Substitutions in a nanobody against a transcriptional regulator

The target is a transcriptional regulator, or possibly one domain of it: MDIKDLTKVESQLMQVLWKLERAFVKEIINELPEPKPAYSTVSTIIRILENKGVIGYEAFGKTHRYYPLITREEYMRHEADKFLGSYFSNSVQDMFSFFVREKKIDLKDAEQLLRMIDKIKD

The starting nanobody, numbered sequentially like the target: QVQLQESGGGLVQAGGSLRLSCTTSGFTFSRYIMSWFRQAPGEEREFVGEISSDGKGTRYADSVKGRFTISRDNAKNTFYLQMNSLKTEDTAVYYCARRSPFRSAHDLENYDPWGQGTQVTVSS

Predicted starting complex, target first:
């Protein structure tokens, strides 16, 4: 079984956990947009995330304080790799060409980005 | 070559403590979740716990919570299992393993490589 995809709700909870770093369920709920989900709903999703191996917890008597096991940067790298693979055959050049054609970036911005990427190879 | 090597196993009396180390080489250690497993004779490998790549988060099996602590030293490419209040049922070969990124913790195929194992024996 593979954990490479988080659902939209799971991703939302992970964003809250990366922001808070360590949180009880009540604190997670406080960071969610209105209308707030029920405590039991968030607890169920938290258990799913723990089962997926992306969060851990620390016991405080009867309650648990949760924290991410993967960093936000690691998640972003995974999502970028998936995006490149799914739509651009793992080609950064094809992705940038598409964005230039769609006028999401201009050629000067694209050139600057390519120079930045070249500098990162070490 | 990616390599993991456990050390620190041995014989200890029930109620005692032992500290295992896993030294690593051949990969960027600080980018990976690292895990401890154990295997008693005639049983399947059992998850013990794991630690996030930056060392800020840990997760433990219910059977060891409150007794075992995982830590890591990214500068030394090493992570540790501190085992306290040991019980005879903790007797097993202990393995360290690197978890494949973004793979389920439940499937042993998602861990590569594994160390050779170190024996921990807890006498009554």
């Amino acid at each position: 079984m593979d954990i490479k995809d988080l659902t939209k709700v799971e991703s939302q909870l992970m964003q809250v956990l990366w922001k808070l770093e360590r949180a009880f369920v009540k604190e997670i709920i406080n960071e969610l947009p209105e209308p707030k989900p029920a405590y039991s709903t968030v607890s169920t999703i938290i258990r799913i995330l723990e089962n997926k191996g992306v969060i851990g917890y620390e016991a405080f008597g009867k309650t648990h304080r949760y924290y991410p096991l993967i960093t936000r940067e690691e998640y972003m790298r995974h999502e970028a790799d998936k995006f490149l693979g799914s739509y651009f055959s793992n080609s950064v050049q094809d992705m940038f060409s598409f964005f230039v054609r769609e006028k999401k970036i201009d050629l000067k911005d694209a050139e600057q980005l390519l120079r930045m990427i070249d500098k990162i190879k070490d | 070559q990616v390599q993991l090597q456990e050390s620190g196993g041995g014989l200890v009396q029930a109620g005692g403590s032992l500290r295992l180390s896993c030294t690593t080489s051949g990969f960027t250690f600080s980018r990976y979740i690292m895990s401890w497993f154990r295997q008693a004779p005639g049983e399947e490998r059992e998850f013990v716990g794991e630690i996030s790549s930056d060392g800020k988060g840990t997760r433990y099996a219910d059977s060891v919570k409150g007794r075992f602590t995982i830590s890591r030293d990214n500068a030394k490419n090493t992570f540790y299992l501190q085992m306290n209040s040991l019980k005879t049922e903790d007797t097993a070969v202990y393995y360290c393993a690197r978890r494949s990124p973004f793979r389920s913790a439940h499937d042993l195929e998602n861990y590569d490589p594994w160390g050779q194992g170190t024996q921990v024996t807890v006498s009554s």

Every structure and binding effect described here comes from computed prediction rather than measurement.

1. What happens when the binder takes G57N in CDR2 and S104W in CDR3? Prediction: This candidate is superior to the start by the score and becomes the working design. The start has no reliable placement on the target. Now N57 hydrogen-bonds to target R22 and the P68 backbone and rests against Y67, while W104 lies against target K4 and K52. An indole ring suits the long hydrocarbon stems of lysines, but the substitutions arrive together, so neither earns sole credit.

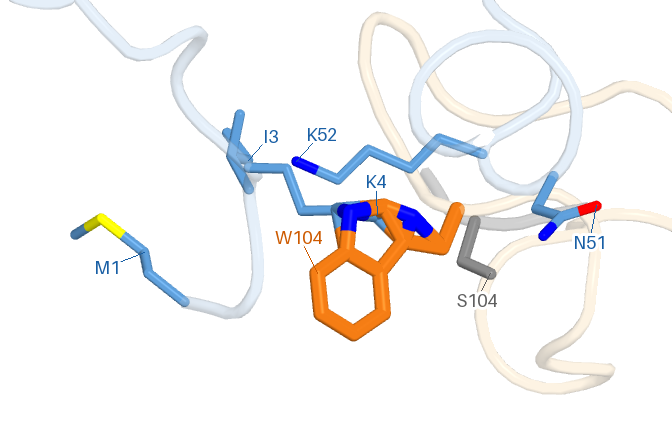
S104W is shown with target M1, I3, K4, N51 and K52, with the old side chain gray, the new one orange and target residues blue. Dashes in these pictures mark polar contacts in a single prediction; some don't hold up in repeat predictions, and the text doesn't count them.

2. Does moving a side-chain branch matter, as with I33L in CDR1? Prediction: By the score, leucine is superior, and it joins the working design. Both isomers touch target L69, so the contact changes lie elsewhere. Binder P101 gains target I70 and E74, and binder R59 reaches L69 as binder E50 leaves it. Leucine's shape may let the neighboring loops settle more closely.

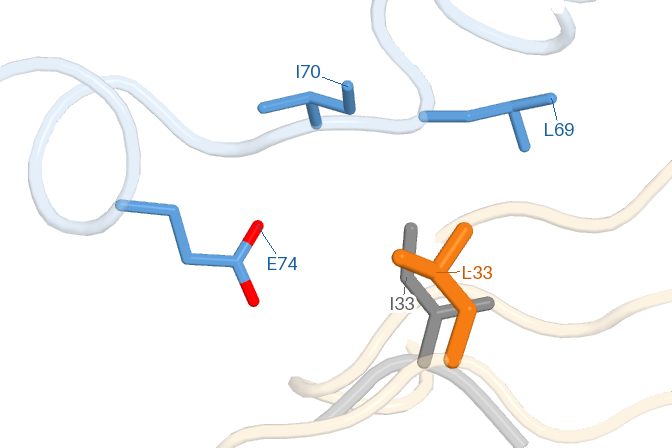
I33L is shown beside target L69, I70 and E74.

3. What does R31N in CDR1 do? Prediction: The candidate is inferior by the score, so R31 stays. Arginine lies against target R77 despite their shared positive charge. Asparagine removes that repulsion, keeps the contact and adds a hydrogen bond through its backbone, while binder S53 bonds to target T71. However, binder P101 loses target I70 and E74, and binder W104 loses target D5. These CDR3 losses may outweigh the local relief.

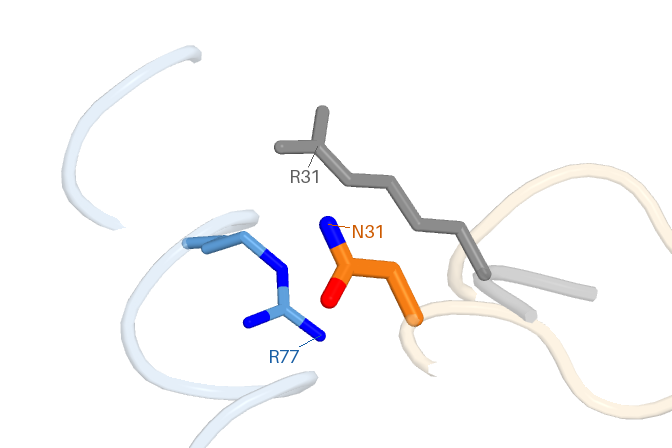
R31N is shown next to target R77.

4. How does W104Q in CDR3 fare? Prediction: It is far inferior by the score and is dropped. In the working design, the tryptophan spans target K4, D5, L6, K52 and V54. With glutamine, the binder has no dependable pose. This single substitution suggests that a smaller, polar side chain cannot replace a broad ring bridging two stretches of the target.

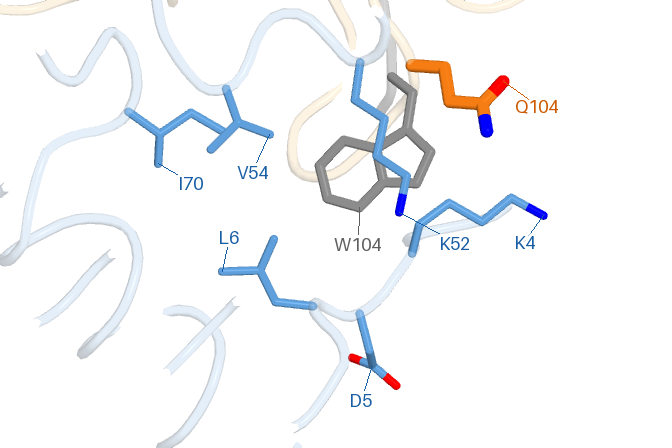
W104Q is laid onto the earlier design's pose, among target K4, D5, L6, K52, V54 and I70.

5. And if CDR2 takes N57W? Prediction: The two designs are about level by the score, and N57 is retained. Tryptophan preserves the hydrogen bond to the target's P68 backbone, gives up the one to R22, and spreads over E21, R22, Y67 and P68. Binder K56 also gains a salt bridge to target E21. The gains appear only to offset what is lost.

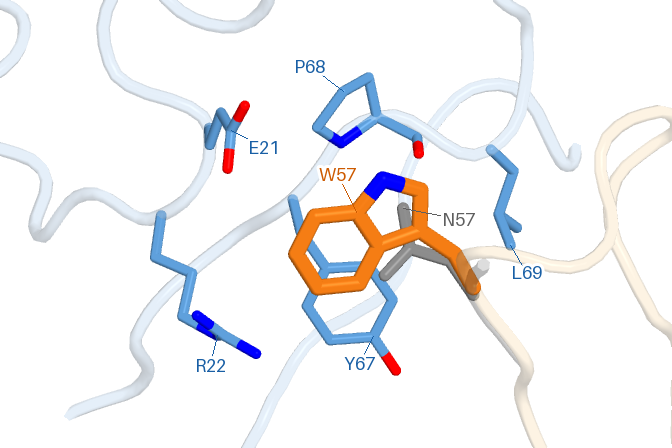
N57W appears with target E21, R22, Y67, P68 and L69.

6. What follows from pairing R31S in CDR1 with N57Y in CDR2? Prediction: The pair proves far inferior by the score, and neither is kept. Binder R31 otherwise touches target R77, and binder N57 bonds to target R22 and P68, but this candidate cannot be placed with confidence. Position 57 has accepted a large aromatic, which casts some suspicion on R31S, although either substitution could be responsible.

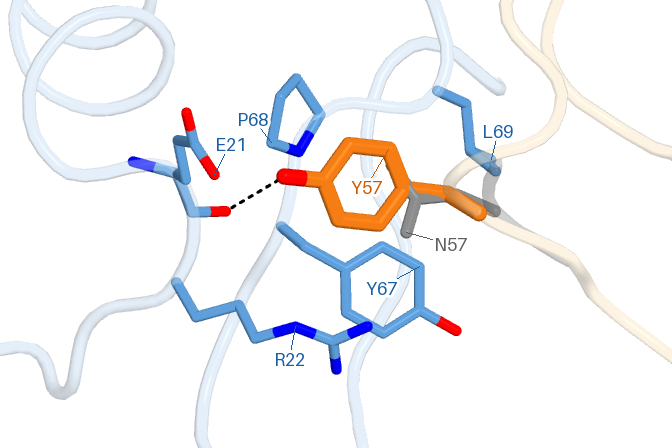
N57Y is drawn with target E21, R22, Y67, P68 and L69.

7. What is the effect of removing a side chain through S52G in CDR2? Prediction: The result is superior by the score, and G52 enters the working design. Serine rests against target L69, whereas glycine only grazes it. In exchange, binder E50 regains L69, and framework residues D62 and K65 reach target Y57, through a hydrogen bond and packing respectively. Glycine may supply room or backbone freedom for a broader fit.

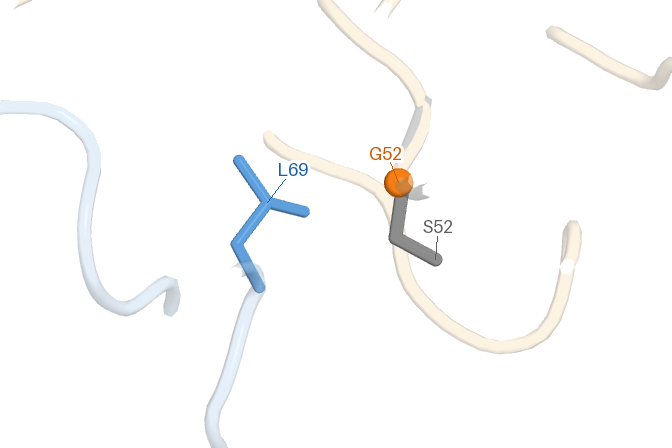
S52G is shown near target L69.

8. How do H106T and N110K, both in CDR3, work together? Prediction: By the score they are far inferior, leaving the working design unchanged. H106 hydrogen-bonds to the target's N51 backbone and lies against N51 and K52, while binder N110 merely brushes target D2. No trustworthy pose emerges for the candidate. Branched threonine might disturb the loop, or the added charge might, but the pair does not separate these possibilities.

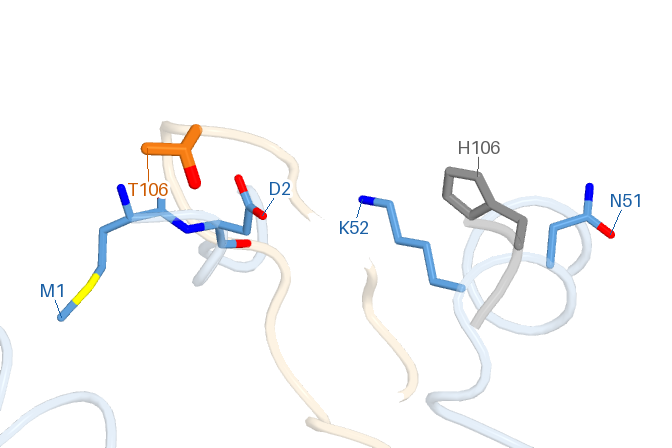
H106T is overlaid on the earlier design's pose, with target M1, D2, N51 and K52.

9. What does reversing a charge with R59E in CDR2 bring? Prediction: Glutamate is far inferior by the score, so arginine remains. R59 leans on target L69, and after the substitution the complex has no reliable arrangement. Arginine makes no salt bridge to the target here, and its packing alone does not explain so large an effect. Shorter reach or unfavorable electrostatics could contribute.

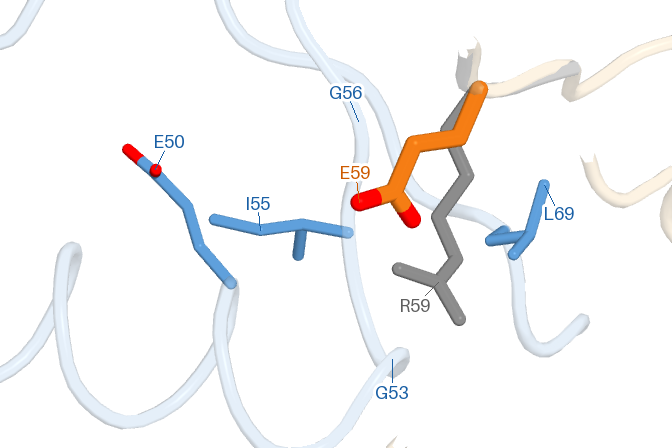
R59E is placed on the earlier design's pose, with target E50, G53, I55, G56 and L69.

10. What if CDR3 carries both P101K and R103W? Prediction: This candidate is far inferior by the score and is set aside. P101 sits against target I70 and E74, while R103 touches target D2 and I3 and forms a salt bridge with D2. Their replacements leave the pose uncertain. Losing proline's rigidity, the charge pair, or both could account for this.

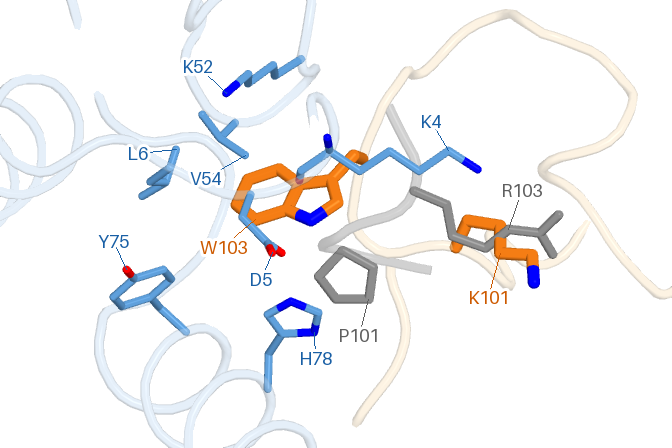
R103W and P101K are shown with target K4, D5, L6, K52, V54, Y75 and H78.

11. How does the binder respond to E50D in CDR2 with F102W in CDR3? Prediction: It comes out far inferior by the score, and both are discarded. Binder E50 reaches target L69. F102 nestles among target L6, I70, Y75 and H78, with a backbone hydrogen bond to K4. The candidate has no convincing placement. Each substitution preserves chemical class, so size may matter: aspartate could be too short, or tryptophan too bulky.

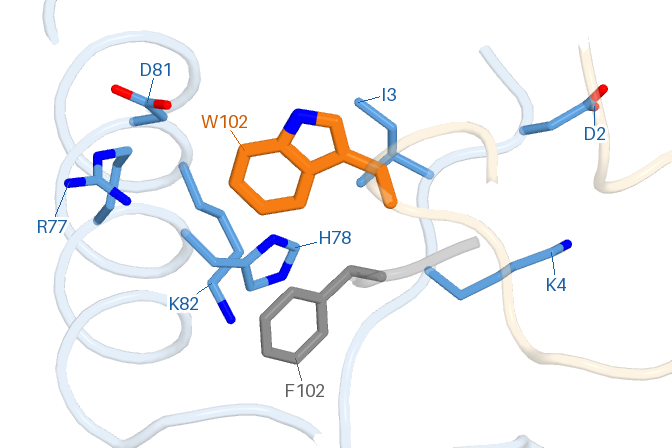
F102W is laid onto the earlier design's pose, near target D2, I3, K4, R77, H78, D81 and K82.

12. Does I51L in CDR2 make a difference? Prediction: Leucine here is inferior by the score, and I51 stays. Isoleucine only skims target L69, and leucine makes no consistent contact. Binder S53 gains hydrogen bonding to the L69 backbone, but binder E50 loses its packing against that residue. The effect is probably indirect, through a shift in CDR2.

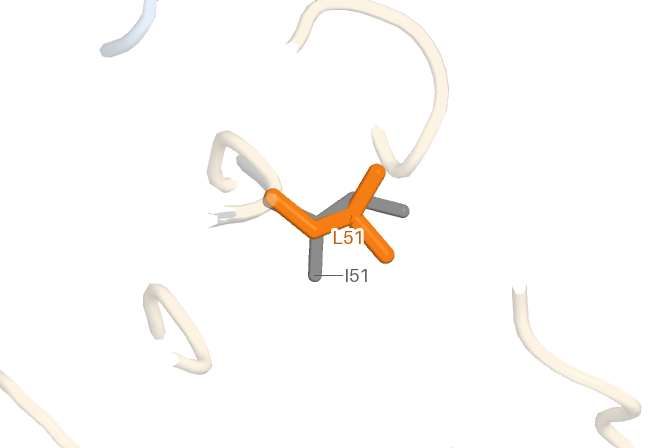
I51L is shown with no target residue close enough to draw.

13. What about H106S in CDR3? Prediction: The candidate is roughly equivalent by the score, and the working design keeps H106. Serine gives up histidine's packing against target N51 and K52, yet preserves the hydrogen bond between its own backbone and that of N51. This suggests that the main chain matters more here than the ring.

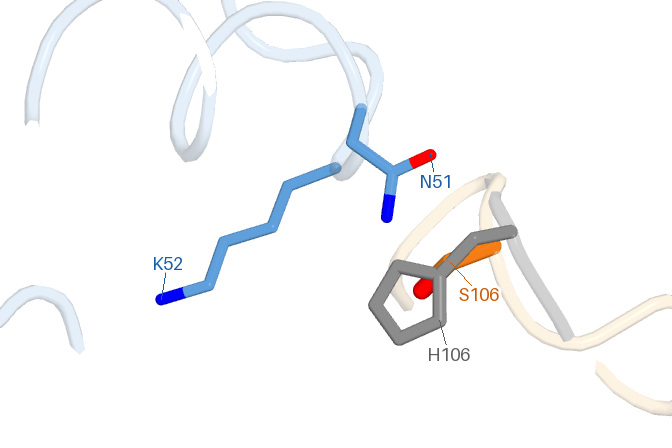
H106S is drawn beside target N51 and K52.

14. Where do W104D and H106T together take CDR3? Prediction: The combination is far inferior by the score and is not adopted. Of tryptophan's target partners, D104 keeps only K52, adding a backbone bond to M1. T106 scarcely reaches target N51. Binder F102 moves its backbone bond from target K4 to I3 and loses L6, suggesting a displaced loop. Removing tryptophan is a plausible cause, given W104Q, but threonine also lacks the backbone bond that serine preserves.

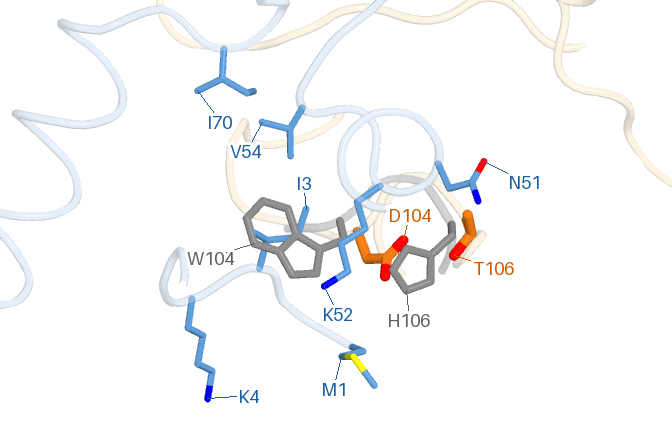
W104D and H106T appear with target M1, I3, K4, N51, K52, V54 and I70.

15. What comes of L33D in CDR1 alongside R99H in CDR3? Prediction: By the score, the candidate is far inferior, so neither substitution carries forward. L33 contacts target L69, and R99 lies against target G53 and hydrogen-bonds to its backbone. After the changes, no pose is dependable. Aspartate may be costly beside a nonpolar leucine, and histidine may lack arginine's reach, but their separate effects are unknown.

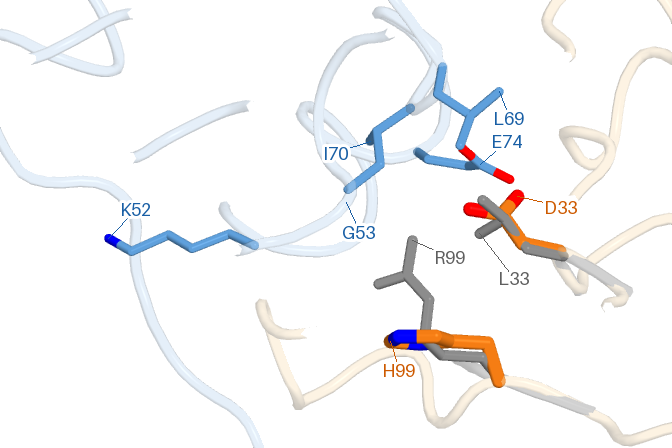
R99H and L33D are overlaid on the earlier design's pose, with target K52, G53, L69, I70 and E74.

The best design overall is candidate 7, which carries I33L, S52G, G57N and S104W. It is far superior to the start by the score, and its interface is predicted with confidence.

Its sequence is: QVQLQESGGGLVQAGGSLRLSCTTSGFTFSRYLMSWFRQAPGEEREFVGEIGSDGKNTRYADSVKGRFTISRDNAKNTFYLQMNSLKTEDTAVYYCARRSPFRWAHDLENYDPWGQGTQVTVSS

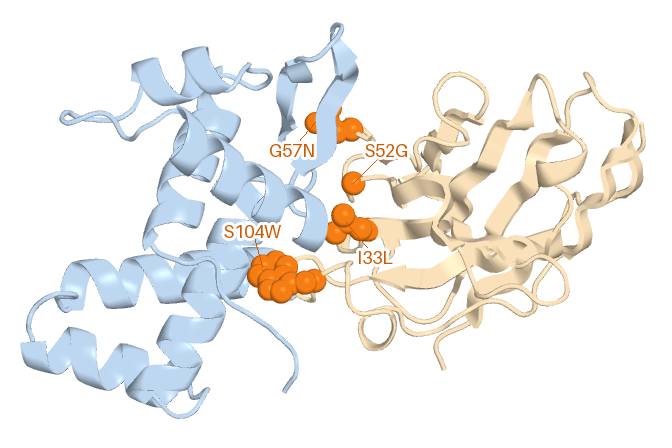
The whole final complex shows the target in pale blue and the binder in pale orange, with side chains that differ from the start as orange spheres.

What, then, does this target want from a binder? In CDR3, the predictions favor a broad aromatic at 104, covering target K4 to L6, K52 and V54. They also favor a backbone at 106 that can bond to target N51, with either histidine or serine. F102 among the target's nonpolar and aromatic residues, P101 against target I70, R103 paired with target D2 and R99 at target G53 complete this loop's modelled grip, although these four are altered only in pairs.

Around target L69, the predictions favor binder L33, G52 and R59, with E50 in contact and I51 preserved. Binder position 57 accepts asparagine or tryptophan, each bonding to the target's P68 backbone, and the framework adds contact with target Y57. The predictions argue against smaller polar residues at binder position 104 and glutamate at 59. They also caution against judging a substitution by one contact, since removing a like charge at 31 or gaining a hydrogen bond can come with lost packing elsewhere.